# Designing a nanobody against a glycosyltransferase family 2 protein

The target is a glycosyltransferase family 2 protein from Phenylobacterium sp., possibly just one of its domains.

Target sequence: MAKSTPDISVVVPVFDEEGAAPDLAREIAAAFAGRDYEMIFVDDKSRDDTRAVLTALKAEIPQLRVLGHTKNSGQS

Starting nanobody, numbered sequentially along the chain: QVQLQESGGGLVQPGGSLRLSCAASGSIIILDDLGWYRQDPGKGRELVALIKSDGSKKYAGSVKGRFTISRDNAKNTVYLEMSSLKPEDTAVYYCNAQLDLRGLMEILFWGQGTQVTVSS

In silico complex, binder last:
């Protein structure tokens, strides 16, 4: 079942939240279990490991997307 | 859980009018923004109109003056009054509702869409 737009989009801005962001992602996944949803964490140039820990979590949570706030986010 | 149900689409001749409705059910929480998006074949989805809980409104330039958005907060329903319809208004129209959780996250709900066809 291919969907370009799920029924629910959860958008979470994050900055320097390497400790809290994975816990929040898991809570969102539990809250919307069984629904057609996506969660989008928008990293606003975090200086800690926020992006890395969220990226690793994608293997556990297929609905998780991680976006940078600028096109330069890949230059960590 | 919030579910959105659109109605009121259909086939109409150019110059005609339609009224779309979208009811939000499954929650007692007042939604912040309600709106309409459309997607026609060969184009991306675009904002048509948005109405905030305080009644302020925003329209795409292509529909301004022809479409009117309104909401009934008691029924958690948003409406789109469409007049002077043109063939280029042909699209699937999607209801959208947004809930902002005190700056922590934003939750967006989407309806399944209703077809509007303006036949030449």
């Amino acid at each position: 079942m291919a969907k370009s737009t799920p029924d629910i989009s959860v958008v979470v801005p994050v900055f320097d939240e390497e400790g809290a962001a994975p816990d929040l992602a898991r809570e969102i996944a539990a809250a919307f279990a069984g629904r057609d949803y996506e969660m989008i964490f928008v990293d606003d140039k975090s200086r800690d490991d926020t992006r890395a820990v969220l990226t690793a979590l994608k293997a556990e949570i297929p609905q998780l997307r991680v976006l940078g706030h600028t096109k330069n986010s890949g230059q960590s | 859980q919030v579910q959105l149900q659109e109605s009121g689409g259909g086939l109409v001749q150019p110059g005609g009018s339609l009224r779309l409705s979208c009811a939000a059910s499954g929650s007692i929480i007042i939604l912040d923004d309600l709106g309409w998006y459309r997607q026609d074949p060969g184009k991306g989805r675009e904002l048509v109109a948005l109405i905030k809980s305080d009644g302020s409104k925003k329209y795409a330039g292509s529909v301004k003056g022809r479409f009117t958005i309104s909401r009934d907060n008691a029924k958690n329903t948003v409406y789109l009054e469409m007049s002077s319809l043109k063939p280029e208004d042909t699209a699937v129209y999607y209801c959208n509702a947004q809930l902002d959780l005190r700056g922590l996250m934003e939750i967006l709900f989407w309806g399944q869409g209703t077809q509007v066809t303006v036949s030449s």

All structures and binding outcomes here are predicted by computation, not measured in a laboratory.

## Round 1

Problem: In the binder's CDR3, E106 forms a backbone hydrogen bond with target V11, and F109 rests against target I8. How does E106->H + F109->Y compare with the starting design?

Solution: It ranks better and becomes the running best. H106 keeps the backbone bond and Y109 still lies against I8. These unchanged contacts do not explain the gain, and neither substitution can be credited alone.

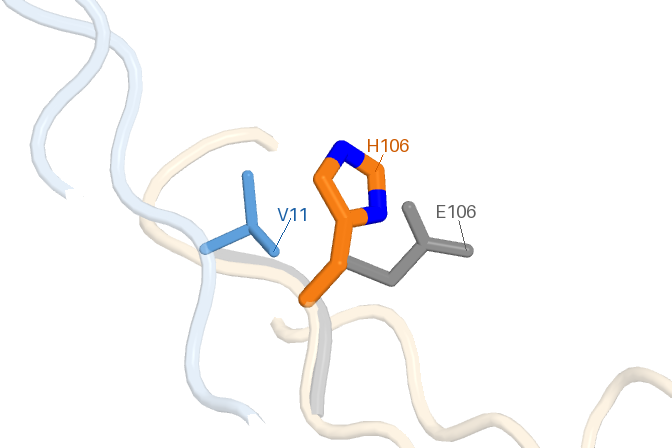
E106->H beside target V11, with the old side chain in gray, the new one in orange and target residues in blue. Throughout, dashed lines are the polar contacts of just the one model drawn; a bond that most other predictions lack is treated as absent in the text.

## Round 2

Problem: Binder L104 grazes target V12 and P13, while binder L108 bonds backbone to backbone with target S9. What comes of L104->I + L108->H?

Solution: The pair ranks far worse than the running best, and no reliable binding pose is predicted. Histidine may be a poor replacement for a hydrophobic side chain beside this target strand, but the two substitutions cannot be separated here.

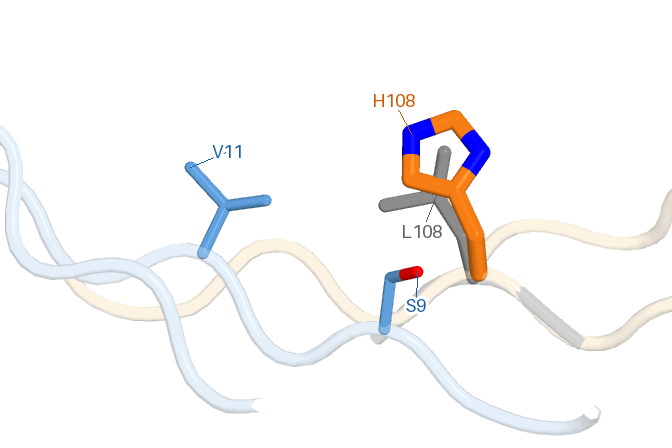
L108->H laid onto the earlier pose, with target S9 and V11.

## Round 3

Problem: Binder H106 and L108 hydrogen-bond through their backbones to target V11 and S9, respectively. How does H106->R + L108->H fare?

Solution: Again the variant ranks far worse, with no dependable placement on the target. Sharing L108->H with round 2 makes that histidine the likelier cause, although arginine at 106 may contribute.

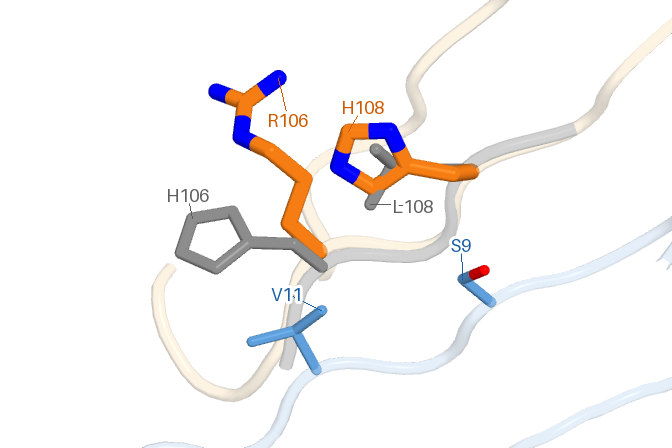
H106->R + L108->H laid onto the earlier pose, with target S9 and V11.

## Round 4

Problem: In CDR3, G103 has no lasting contact with the target, while I107 nestles against target V10 and F32. What happens with G103->R + I107->L?

Solution: The design ranks worse and is set aside. R103 only brushes target L24, and L107 still meets V10 and F32. Binder H106 gains packing against V11, and L108 against S9 and V11. However, binder M105 loses V10 and I28, and W110 loses its packing against D7. The loop seems to settle differently at the expense of hydrophobic contact, and either substitution could be responsible.

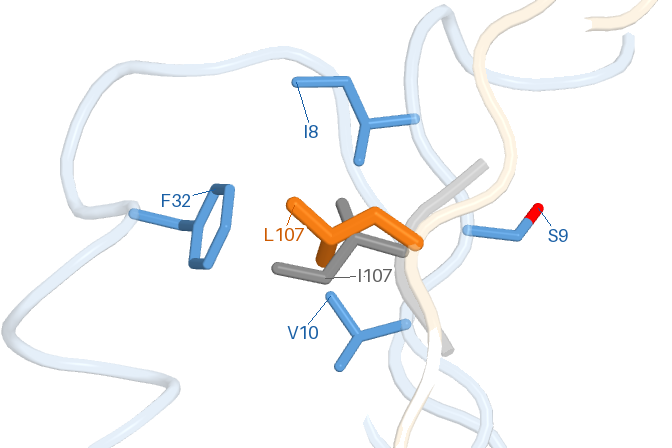
I107->L with target I8, S9, V10 and F32.

## Round 5

Problem: Binder I107 touches both V10 on the target's strand and F32 on its helix. What does I107->Y do there?

Solution: On its own, this substitution ranks far worse and leaves the binder without a credible pose. Tyrosine's large ring and polar hydroxyl probably do not fit a hydrophobic space that accommodates isoleucine.

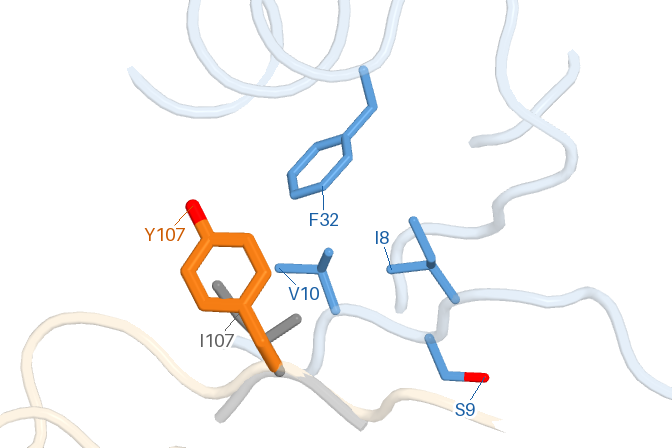
I107->Y laid onto the earlier pose, with target I8, S9, V10 and F32.

## Round 6

Problem: Binder H106 holds target V11 through a backbone hydrogen bond. How does H106->Y compare?

Solution: It ranks about the same, so the running best keeps histidine. Y106 preserves the bond; elsewhere, binder L108 gains packing against S9 and binder Q1 loses its hydrogen bond to target R35. Glutamate, histidine and tyrosine all support the bond to V11, which suggests some freedom of side chain here.

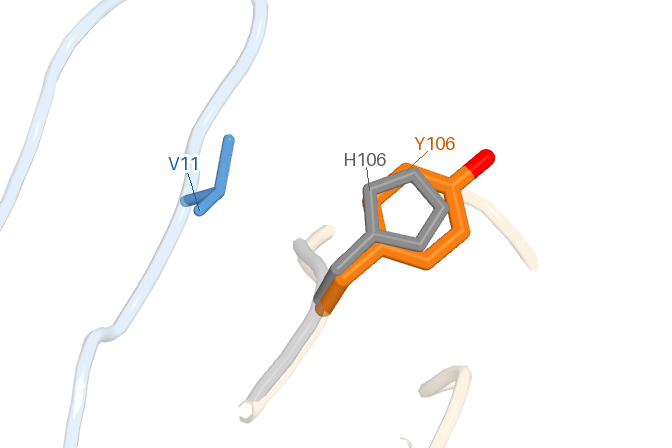
H106->Y with target V11.

## Round 7

Problem: Binder I107 sits against target V10 and F32, and its neighbor L108 shares a backbone bond with target S9. What follows from I107->G + L108->F?

Solution: The result ranks far worse, and its position on the target is uncertain. Glycine removes the side chain that meets V10 and F32 and makes the backbone more flexible, while phenylalanine adds bulk next door. Either could disrupt pairing with the target strand.

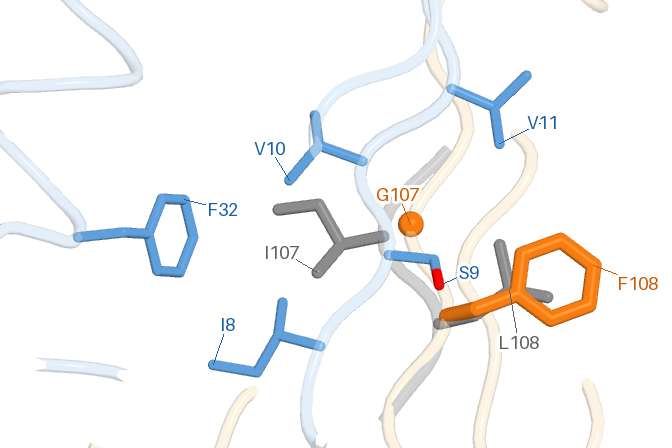
I107->G + L108->F laid onto the earlier pose, with target I8, S9, V10, V11 and F32.

## Round 8

Problem: Binder L108 engages target S9 through a backbone hydrogen bond. What is the effect of L108->I?

Solution: This variant ranks better and is carried forward as the running best. I108 retains the bond and also presses against S9. Isoleucine branches close to the backbone and favors an extended conformation, so it may steady the strand pairing as well as adding contact.

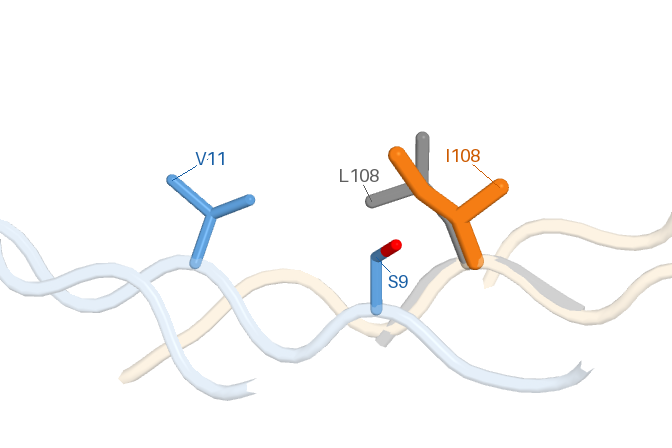
L108->I with target S9 and V11.

## Round 9

Problem: In CDR3, M105 reaches target V10, L24 and I28, while I108 both bonds to and touches target S9. How does M105->V + I108->M turn out?

Solution: Together they rank worse than the running best. V105 contacts V12 and L24 but misses V10 and I28. M108 keeps the backbone bond without the packing, and binder Q112 loses its hydrogen bond to target D7. Valine is probably too short to span the patch that methionine covers, though the change at 108 may also cost something.

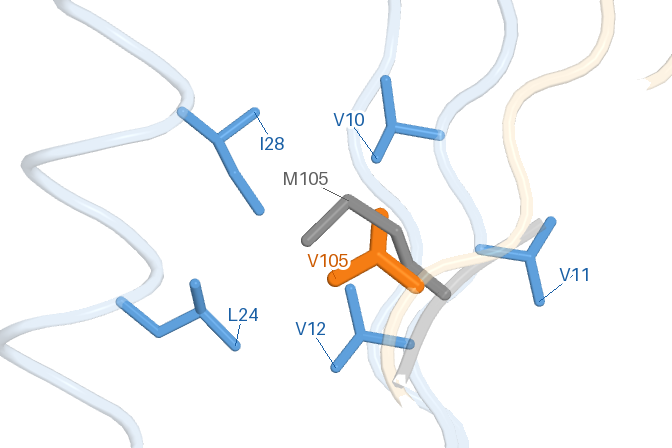
M105->V with target V10, V11, V12, L24 and I28.

## Round 10

Problem: Binder I107 lies against the nonpolar side chains of target V10 and F32. How does I107->S fare?

Solution: Serine ranks far worse, and the prediction finds no convincing pose. Its small, polar side chain likely leaves the hydrophobic space unfilled. Taken with round 5, this suggests that both size and nonpolar character matter at 107.

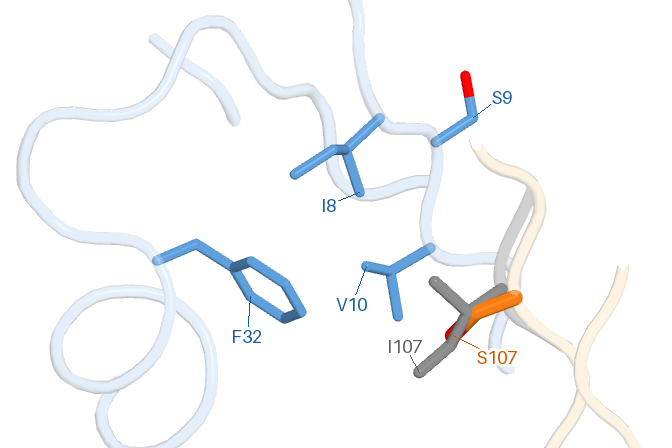
I107->S laid onto the earlier pose, with target I8, S9, V10 and F32.

## Round 11

Problem: Binder I107 contacts target V10 and F32, and binder I108 lies against target S9 while bonding to its backbone. What does I107->Y + I108->V yield?

Solution: It ranks far worse, with no trustworthy model of the complex. I107->Y alone does the same in round 5, so tyrosine is the probable cause. Valine at 108 does not rescue it, and its own effect remains unknown.

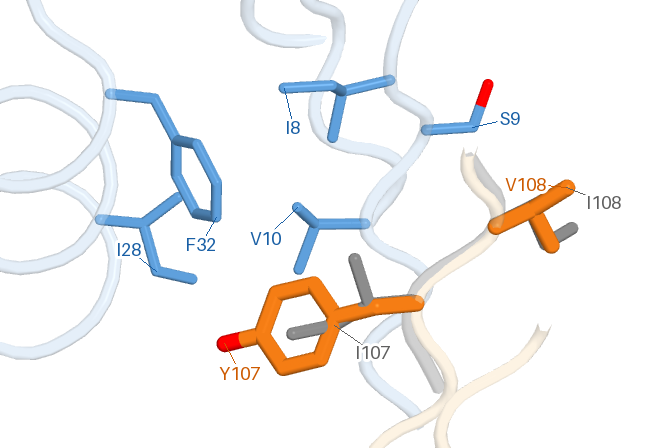
I107->Y + I108->V laid onto the earlier pose, with target I8, S9, V10, I28 and F32.

## Round 12

Problem: D33, in the binder's CDR1, makes no consistent target contact, while H106 in CDR3 bonds to the backbone of target V11. What happens with D33->N + H106->P?

Solution: No reliable pose emerges from this pair, which ranks far worse. Proline lacks a backbone amide hydrogen and restricts the chain's shape, so it plausibly breaks the pairing with V11. A contribution from D33->N cannot be excluded.

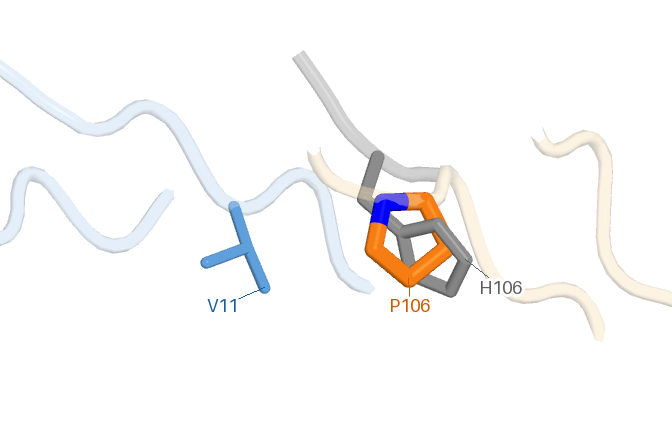
H106->P laid onto the earlier pose, with target V11.

## Round 13

Problem: Binder Y109 leans against I8 on the target strand. What does Y109->W change?

Solution: The ranking is essentially unchanged, and tyrosine stays in the running best. W109 touches the same I8 without finding another partner. Phenylalanine, tyrosine and tryptophan all make this contact, so the site appears to accept aromatic rings of different sizes.

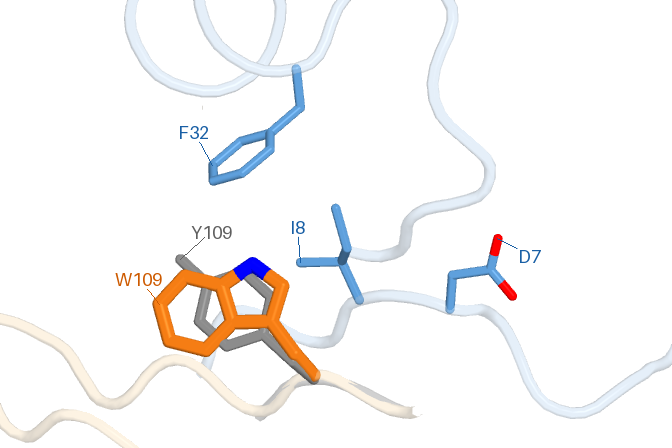
Y109->W with target D7, I8 and F32.

## Round 14

Problem: Binder L104 lightly touches target V12 and P13, and binder I108 has both packing and a backbone bond with target S9. How does L104->I + I108->L compare?

Solution: It ranks worse and is not kept. I104 makes the same faint contacts, L108 keeps the bond but loses the packing, and binder V2 loses a backbone hydrogen bond to target R35. Undoing the substitution from round 8 probably accounts for at least part of the drop. Since a pose survives with I104, histidine at 108 also looks more likely to explain round 2.

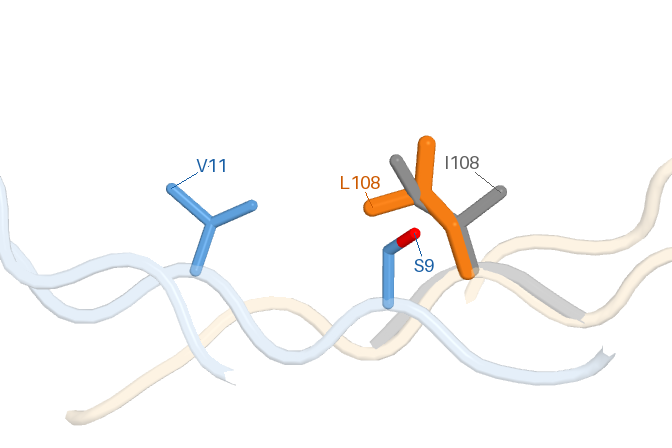
I108->L with target S9 and V11.

## Round 15

Problem: Binder M105 stretches across V10 on the target's strand and L24 and I28 on its helix. What comes of M105->D?

Solution: Aspartate ranks far worse, leaving the binder with no well-defined placement. It would put a short, negatively charged side chain among hydrophobic residues, probably losing methionine's packing while paying a price to shed water.

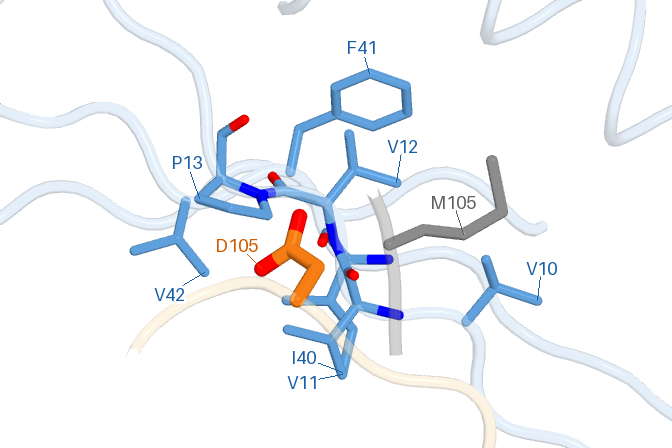
M105->D laid onto the earlier pose, with target V10, V11, V12, P13, I40, F41 and V42.

## Round 16

Problem: In CDR3, L99 has no persistent target contact, and L104 only skims target V12 and P13. How does L99->T + L104->R fare?

Solution: The pair ranks better and takes over as the running best. R104 hydrogen-bonds to the backbone of target P13, forms a salt bridge with E17 and lies against L24, while T99 stays out of steady contact. Arginine's long stem and charged tip suit a spot where hydrophobic surface meets an acidic loop residue. That likely explains the gain, though an indirect effect of L99->T is possible.

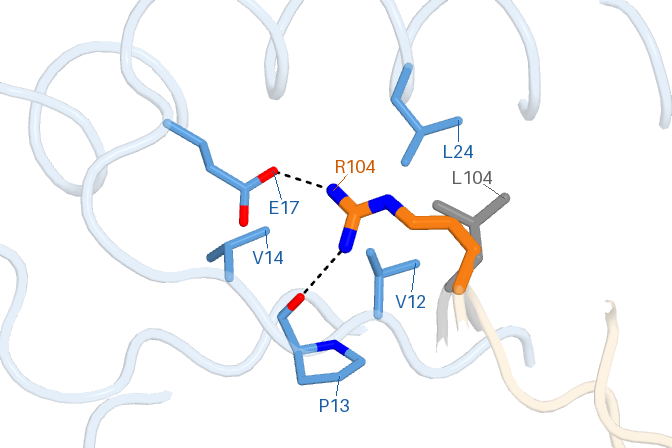
L104->R with target V12, P13, V14, E17 and L24.

## The final design

The overall best is the design from round 16, carrying L99->T + L104->R + E106->H + L108->I + F109->Y. It ranks far better than the start, and its interface is predicted with moderate confidence.

Final sequence: QVQLQESGGGLVQPGGSLRLSCAASGSIIILDDLGWYRQDPGKGRELVALIKSDGSKKYAGSVKGRFTISRDNAKNTVYLEMSSLKPEDTAVYYCNAQTDLRGRMHIIYWGQGTQVTVSS

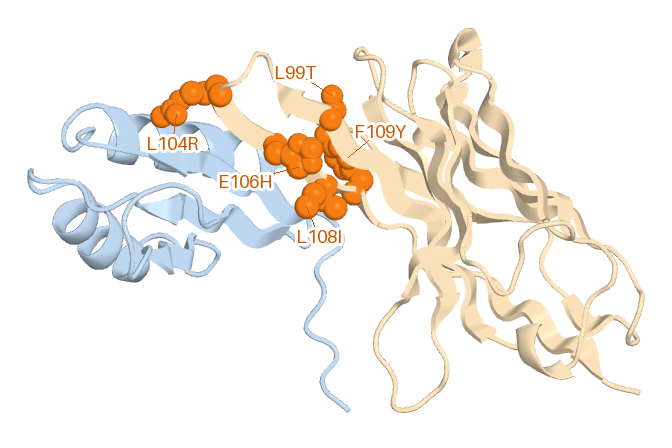
The whole final complex, with the target in pale blue, the binder in pale orange and side chains that differ from the start as orange spheres.

## What this target wants from a binder

The predictions favor a CDR3 that runs alongside the target's strand, with backbone hydrogen bonds from binder 106 to V11 and from 108 to S9, continued by framework W110 to D7. Other framework residues add support: Q1 and V2 at target R35, R45 at T5, and Q112 at D7.

Hydrophobic side chains appear to anchor this pairing. The favored choices are methionine at 105, long enough to reach target V10, L24 and I28, and isoleucine at 107, against V10. Isoleucine outranks leucine at 108. An aromatic ring at 109 covers I8, with tyrosine and tryptophan ranking alike, and 106 accepts histidine or tyrosine equally well. At 104, arginine reaching E17 and P13 is favored, though it is tested only alongside T99.

The clearest things to avoid are aspartate at 105 and tyrosine or serine at 107. On evidence from paired substitutions only, the predictions also disfavor valine at 105, proline at 106, glycine at 107 and histidine at 108.